# Fitting a minibinder to a DUF1566 protein

An exposed protein surface that mixes oily side chains, aromatic rings and charges poses an awkward chemical problem. A binder has to displace water from the nonpolar patches while offering a new partner to each polar group it covers. Here the surface belongs to a DUF1566 domain-containing protein from Oxalobacteraceae, and the candidate is a 65-residue minibinder.

Target sequence: MYNICLPMHARHKTEGAIAGERYAGVMPGHDGGASSQLFLLPGEADALSWQAALDWAAARGACLPTRSELALLHANLPHAFPDAWYWSSEADAILPRMAWSHDFDNGTQYNFRKTYSGRACAVRQVDVAPSAAAPIPLQQGERYAGLILGTDRAPDYHLLLQPGEFELECQTWQAASAWAASLGHSLPDRREQTLLYATLKDAFRPNWYWSCEPGDIEDEAWCKDFDTGVSYQNAREFDGYARCVRRVFA

Starting binder: MILKKKKIEYKGKDAYELAIKEEDAEKVKKFVDKYQDVPARTRRDKDGNTVIDIIVNAEQLKELE

This is the structural model for those sequences.
């Protein structure tokens, strides 16, 4: 743990990084485990089987990322990756000859035969001392999703999932958008949904949820399936689930 | 065997996403053993049932239908 005097936001972005690594945010701990800062190592490999990908990451003193860690990388370092799928560290219990992956094109998480050729990146985790408190004050019932890392000149901000009693059961995109606004909140955008998928997936039904983004196709809007991870467009008149978020810039 | 069939674009090409019942998992295993490039996933549906999704091209779809 390094005690470097930096601006508050920049401190957790650079704290613990080795030269060349890129900070991707914090993965929350589970079952009494510590949260971890996630760092993406420079460089990647391609054309590797799953076992070769595991070995490649281990040879670098690092790990192949979990599915949740790949989603965090997608949310916070999207420009570090081509529109392609990458191996995760996780095998499939039902299809034992297959291992999970994450597709940086649309966020979907599929598995492939362990002998198939895929891309790999490597990550390093730095444990953060257990803390019950989020890094910012929470309103009653909010859950902390994590930090959205700014790109270009945009500032970083904290993302807060609103309490479950503000979940809108299946409504059109216009109705869901109006409902979120009536509460003084917003539907999440696609990056925010990807962060929520990475850190708070258990707070969502295994179904699709509206985002705030109008689609590229007339009368469609973006949504994310919180079971599969895929982001795609649906017709605005379809009924979908919705949750609200609050954004806190520091 | 096939619960749902959805035409999609996968890696710039027309494809089909199929949802298959867990009870047919042995058929899926044989299929992915034959075709190493077939993406799959396992998930729970809204009723708690285990479902297997795969992405296939049109020729592969005909083999399954």
């Amino acid at each position: 743990m390094y005690n470097i005097c930096l601006p508050m936001h920049a401190r957790h972005k650079t704290e613990g990084a080795i030269a060349g690594e890129r900070y991707a945010g914090v993965m929350p701990g589970h079952d009494g485990g510590a949260s971890s800062q996630l760092f993406l190592l420079p460089g990647e490999a391609d054309a590797l089987s799953w076992q070769a990908a595991l070995d490649w990451a281990a040879a670098r003193g690092a790990c192949l990322p979990t599915r949740s860690e790949l989603a965090l990388l997608h949310a916070n370092l999207p420009h570090a990756f081509p529109d392609a799928w990458y191996w995760s560290s996780e095998a499939d219990a039902i299809l034992p000859r297959m291992a999970w992956s994450h597709d940086f094109d649309n966020g979907t998480q599929y598995n492939f035969r362990k002998t198939y050729s895929g891309r790999a990146c490597a990550v390093r985790q730095v444990d953060v001392a257990p803390s019950a408190a989020a890094p910012i004050p929470l309103q009653q019932g909010e859950r902390y999703a994590g930090l959205i890392l700014g790109t270009d000149r945009a500032p970083d901000y904290h993302l807060l999932l609103q309490p479950g009693e503000f979940e809108l059961e299946c409504q059109t995109w216009q109705a869901a958008s109006a409902w979120a606004a009536s509460l003084g909140h917003s539907l999440p955008d696609r990056r925010e949904q990807t962060l929520l998928y990475a850190t708070l997936k258990d707070a969502f039904r295994p179904n699709w949820y509206w985002s705030c983004e109008p689609g590229d196709i007339e009368d469609e809007a973006w949504c994310k399936d919180f079971d599969t991870g895929v982001s795609y467009q649906n017709a605005r008149e379809f009924d979908g689930y919705a949750r609200c978020v609050r954004r806190v810039f520091a | 065997m096939i619960l749902k069939k959805k035409k999609i674009e996968y890696k710039g090409k027309d494809a089909y996403e199929l949802a298959i019942k867990e009870e047919d998992a042995e058929k899926v295993k044989k299929f992915v053993d034959k075709y190493q490039d077939v993406p799959a996933r396992t998930r729970r549906d809204k009723d708690g049932n285990t479902v297997i999704d795969i992405i296939v091209n049109a020729e592969q779809l005909k083999e399954l239908e």

All structures and binding effects here are predicted by computer, not measured in a laboratory. Each design mutates the best binder so far, called the template, and is compared with it. The first template is the starting binder, which the modelling cannot place reliably on the target.

## 1. Position 50

What happens to binding when the binder carries T50→L? It is predicted to stay about level. Leucine in the fourth strand rests against the target's I94, a natural nonpolar pairing, but this brings no clear advantage over threonine. The template stays.

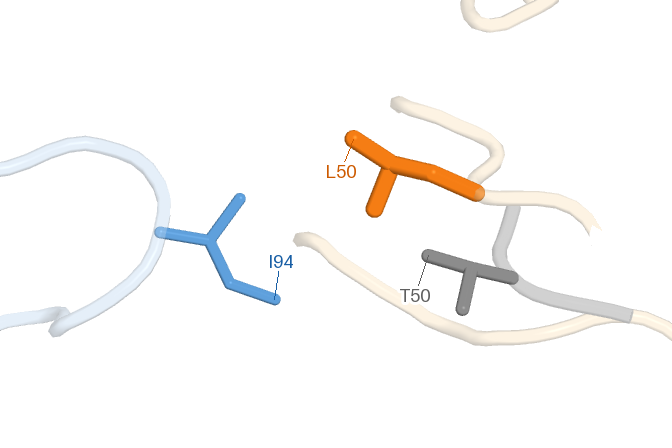
T50→L beside the target's I94, with the old side chain in gray, the new one in orange and target residues in blue. The close-ups each come from a single predicted structure, whose polar contacts are dashed; the discussion ignores those that don't recur across predictions.

## 2. Positions 11 and 55

Say we engineer K11→V and I55→A into the binder: gain, loss or no real change? A predicted loss. The pair removes a loop charge and trims a nonpolar side chain in the fourth strand. Neither version docks convincingly, so contacts cannot tell us which mutation matters.

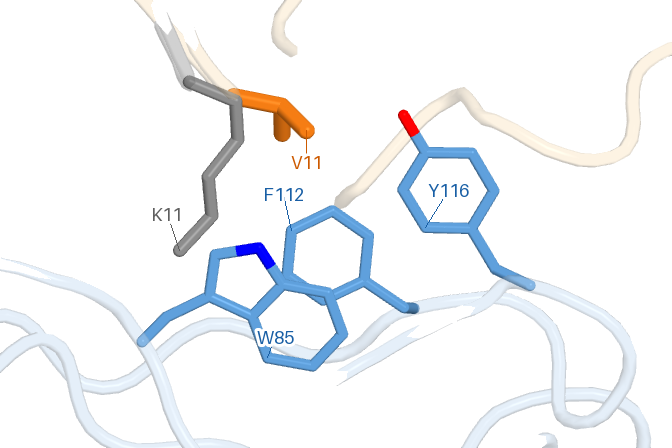
K11→V with the target's W85, F112 and Y116, the old binder overlaid on the new pose.

## 3. Position 52

Is the I52→P variant a stronger or weaker binder than the template? Weaker, by prediction. There is no dependable pose to inspect, but proline lacks the backbone NH used in strand pairing and may disturb the binder's fourth strand.

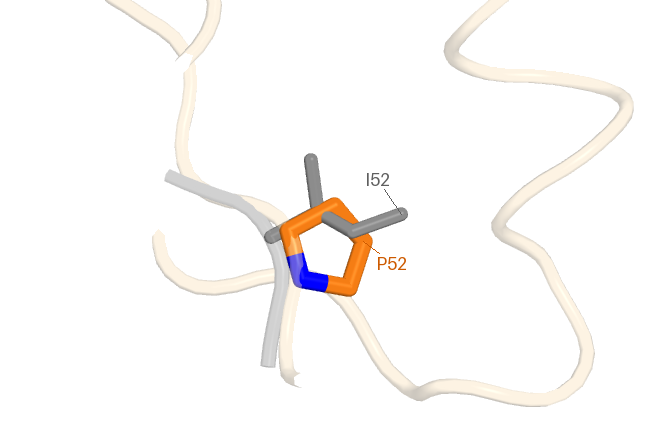
I52→P, the old binder overlaid on the new pose, with no target residue near enough to draw.

## 4. Positions 10 and 17

Do Y10→M and E17→L make this a weaker binder? Yes, weaker binding is expected. The first strand loses an aromatic ring and the second loses an acid. With the placement still uncertain, the cause remains open.

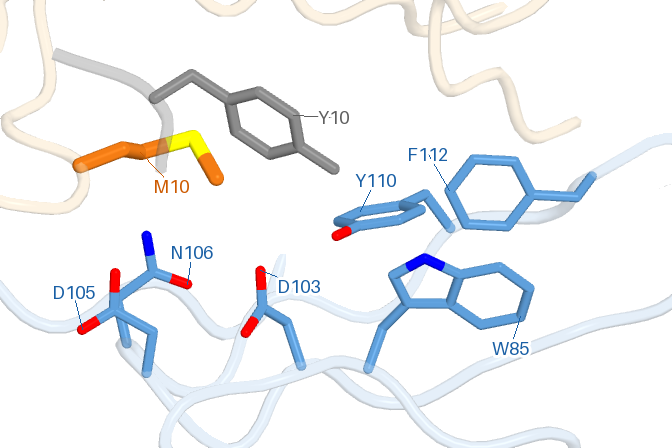
Y10→M near target residues including W85, D103, Y110 and F112.

## 5. Positions 36 and 41

Is complex formation favored or disfavored by Q36→V with R41→T? It is disfavored in the model. Long polar side chains in a loop and the third strand become short, branched ones. Lost reach could matter, but there is no trustworthy pose to check.

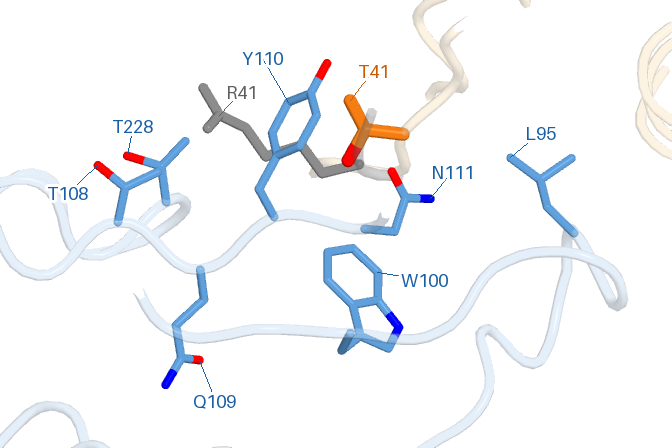
R41→T near target residues including W100, Y110, N111 and T228.

## 6. Position 33

How would D33→Q change engagement with the target? It is predicted to weaken it. This helix position stays polar but loses its negative charge. The binder still has no settled placement, so blaming the charge is only a guess.

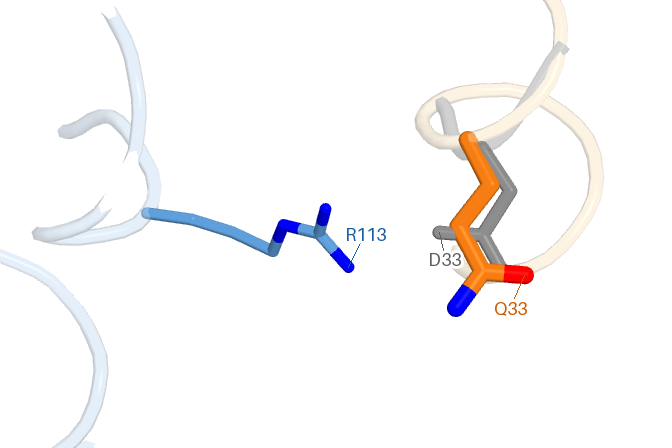
D33→Q with the target's R113, the old binder overlaid on the new pose.

## 7. Position 39

What happens to binding with P39→A? The prediction is that it improves. A credible pose emerges, with the loop alanine tucked against the target's Y110 and F112. Next door, the binder's A40 forms a backbone hydrogen bond with the target's N111. A more flexible loop may help this segment settle. This design becomes the template.

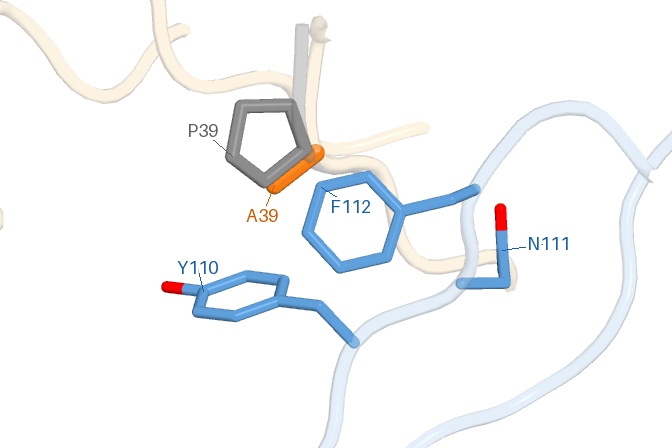
P39→A beside the target's Y110, N111 and F112.

## 8. Position 40

Say we introduce A40→N: gain, loss or no real change? The model gives a loss. In the template, the backbone of this third-strand alanine hydrogen-bonds to both the backbone and the side chain of the target's N111. With asparagine, the pose becomes unreliable. A larger, polar side chain may fit poorly where the chains approach so closely.

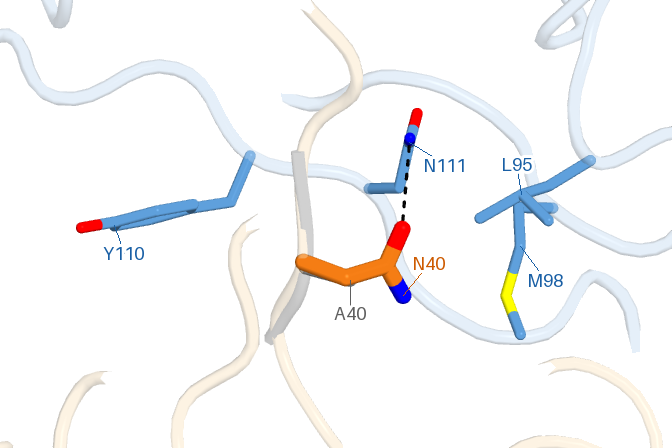
A40→N among the target's L95, M98, Y110 and N111.

## 9. Positions 40 and 41

Is the variant with A40→F and R41→Y stronger or weaker than the template? Much weaker, the model predicts. The template's R41 lies against the target's W100, Y110 and T228 and forms a salt bridge with D227. Tyrosine cannot supply that charge, and phenylalanine may crowd the pairing with N111. No convincing pose survives, and either mutation could be responsible.

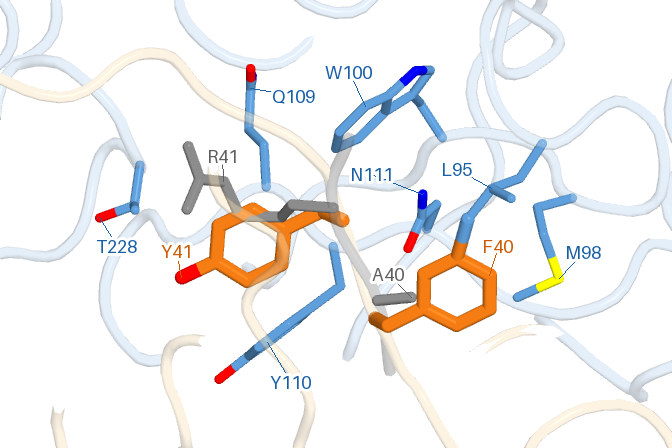
A40→F and R41→Y near target residues including M98, W100, Y110 and N111.

## 10. Position 36

Does Q36→E make this a weaker binder? No, predicted binding is about unchanged. The loop glutamine hydrogen-bonds to the target's T115. Glutamate keeps that bond, adds one to the backbone of Y116, and nestles against R113, T115 and Y116. The extra contacts may be offset by the cost of pulling a charge out of water. The template keeps glutamine.

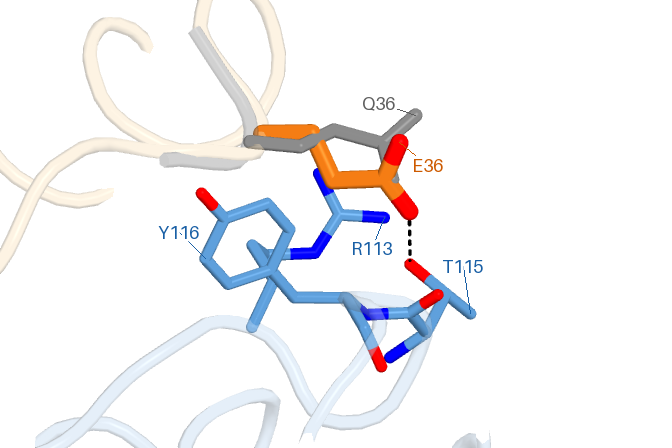
Q36→E beside the target's R113, T115 and Y116.

## 11. Positions 29 and 39

Is complex formation favored or disfavored by K29→E with A39→P? It is strongly favored in the prediction. On the helix, lysine only grazes the target's I94 and L95, whereas glutamate lies along L95, P96 and R97 and hydrogen-bonds to the R97 backbone. Proline covers Y110 and F112, as alanine did. Elsewhere, the binder's Q36 gains packing on Y116 and its A40 on M98, while its D33 gives up a backbone hydrogen bond to R113.

Restoring proline leaves K29→E as the only difference from the starting binder, so the advance over that sequence belongs to glutamate. It can accept a hydrogen bond from a backbone NH, which lysine cannot, and probably suits the positive neighborhood of R97 better. This design becomes the template.

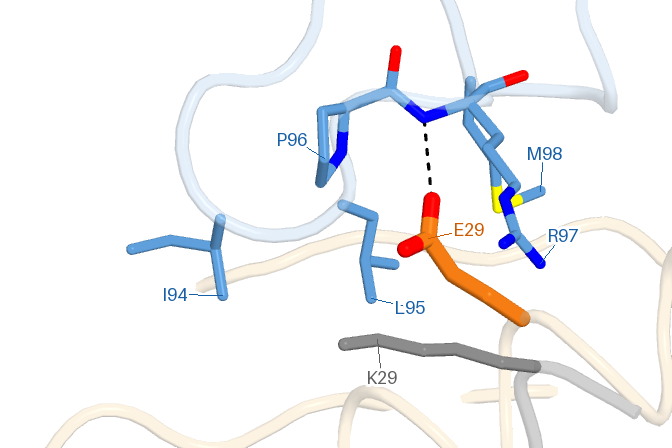
K29→E beside the target's I94, L95, P96, R97 and M98.

## 12. Position 33

How would D33→L change engagement? It sharply weakens the modelled engagement. Aspartate forms salt bridges with the target's R97 and R113. Leucine touches R97 and its backbone bonds to R113, but it cannot balance their charges. The binder's Q36 also loses its hydrogen bonds to T115 and Y116. Since glutamine fared poorly here too, the negative charge seems important.

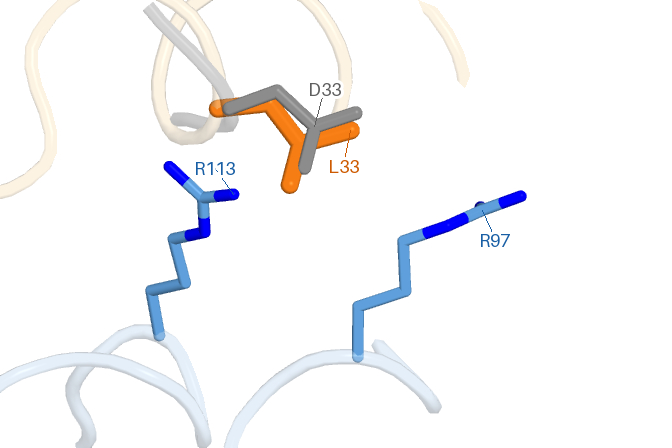
D33→L with the target's R97 and R113.

## 13. Positions 39 and 43

What happens to binding with P39→T and R43→N? It is predicted to deteriorate greatly. In the template, proline sits on the target's Y110 and F112, while R43 in the third strand just brushes D227. The variant has no dependable pose. Threonine may suit the aromatic patch poorly, but the loss of arginine could also contribute.

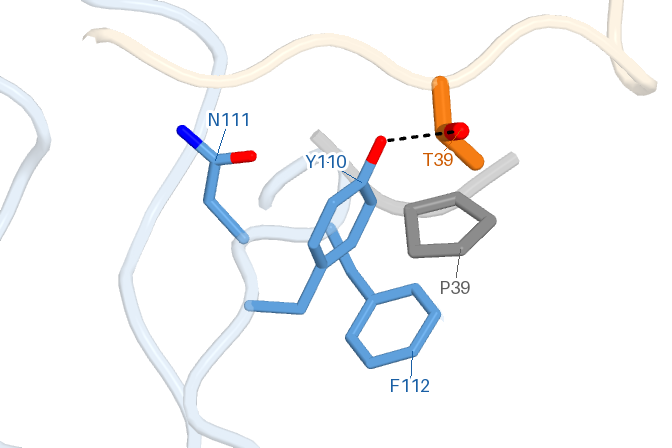
P39→T near the target's Y110, N111 and F112.

## 14. Position 17

Say we shorten an acid with E17→D: gain, loss or no real change? No real change is predicted. This second-strand glutamate only skims the target's Y110, and aspartate makes no lasting contact. So marginal a touch seems dispensable, and the template stays.

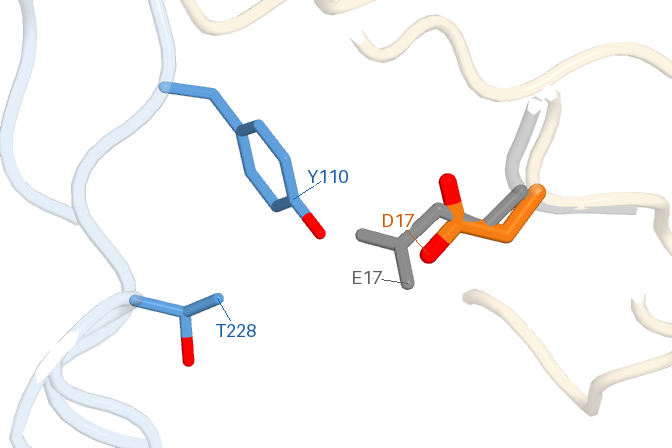
E17→D near the target's Y110 and T228.

## 15. Positions 36 and 37

Is the variant with Q36→P and D37→I stronger or weaker than the template? Weaker, as modelled. Proline loses glutamine's packing and side-chain hydrogen bonds around the target's T115 and Y116, leaving a backbone bond to Y116. Isoleucine touches F112 as well as Y116, where aspartate rested. The binder's E29 gains a salt bridge with R97 and its Y35 a backbone bond to Y116, but these gains apparently do not compensate.

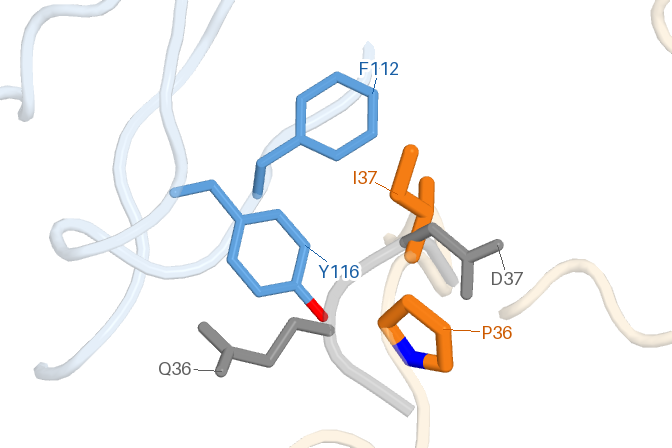
Q36→P and D37→I with the target's F112 and Y116, the old binder overlaid on the new pose.

## 16. Position 43

Does R43→K make this a weaker binder? No, binding is expected to be about the same. Lysine forms a salt bridge with the target's D227, which arginine hardly reaches. Water may compete well for these charges, leaving little net benefit. The template keeps arginine.

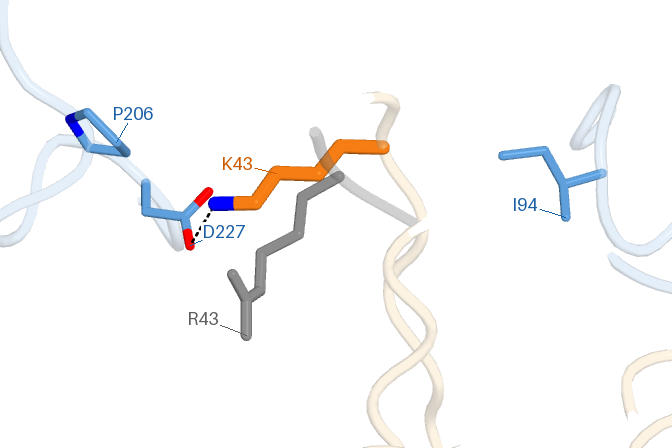
R43→K near the target's I94, P206 and D227.

## 17. Position 37

Is complex formation favored or disfavored by D37→I alone? It is heavily disfavored in the model. Aspartate leans on the target's Y116, but isoleucine finds no stable contact, and the binder's Q36 loses its hold on R113 and T115. Aspartate may help shape this loop. The predicted penalty is milder alongside Q36→P, suggesting that the two positions influence each other.

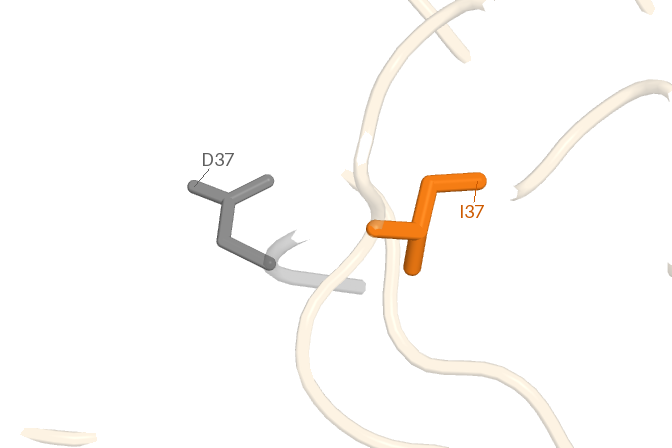
D37→I, the old binder overlaid on the new pose, with no target residue near enough to draw.

## 18. Positions 32 and 40

How would V32→I with A40→V change engagement? The computed engagement weakens. Both original residues touch the target's M98. The larger replacements keep that contact, with the helix isoleucine also reaching R113 and valine packing against N111, whose hydrogen bonds survive. However, the binder's E29 trades its P96 contact and its bond to the R97 backbone for a salt bridge with R97. Added bulk at either position may nudge the helix out of place.

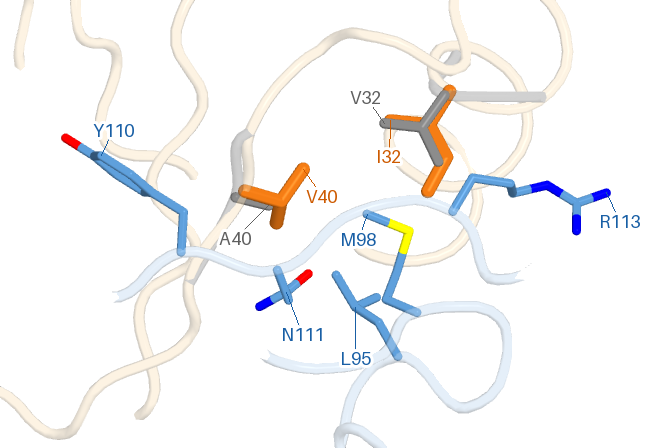
V32→I and A40→V among the target's L95, M98, Y110, N111 and R113.

## What this target wants

The best binder is design 11, which differs from the start only by K29→E. It has a confidently modelled interface and far better predicted binding.

Final binder: MILKKKKIEYKGKDAYELAIKEEDAEKVEKFVDKYQDVPARTRRDKDGNTVIDIIVNAEQLKELE

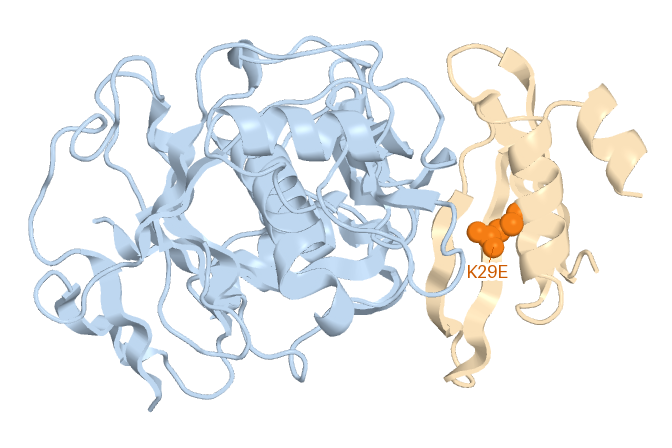
The final complex, with the target in pale blue, the binder in pale orange and the changed side chain as orange spheres.

The predictions favor acids on the binder's helix: E29 against the target's L95–R97 loop, and D33 pairing with R97 and R113. In the following loop, they favor glutamine or glutamate at 36 to hydrogen-bond with T115 and Y116, aspartate at 37, and a compact nonpolar residue at 39, proline in the best design, over Y110 and F112.

A small alanine at 40 appears to suit the backbone pairing with the target's N111, and it shares M98 with the binder's V32. The binder's R41 supplies packing on W100 and Y110 and a charge for D227, though it was never mutated alone. Around this core, the binder's T42, T50 and I52 cover the target's D92–L95 stretch, I55 meets Y110, and K11 pairs with D103.

The predictions argue against neutralizing position 33, putting isoleucine at 37, adding bulk around 40 or placing proline in the fourth strand. Extra contacts at 36, 43 and 50 bring no clear gain, so the favored approach is to preserve a close backbone fit with well-placed charges around it.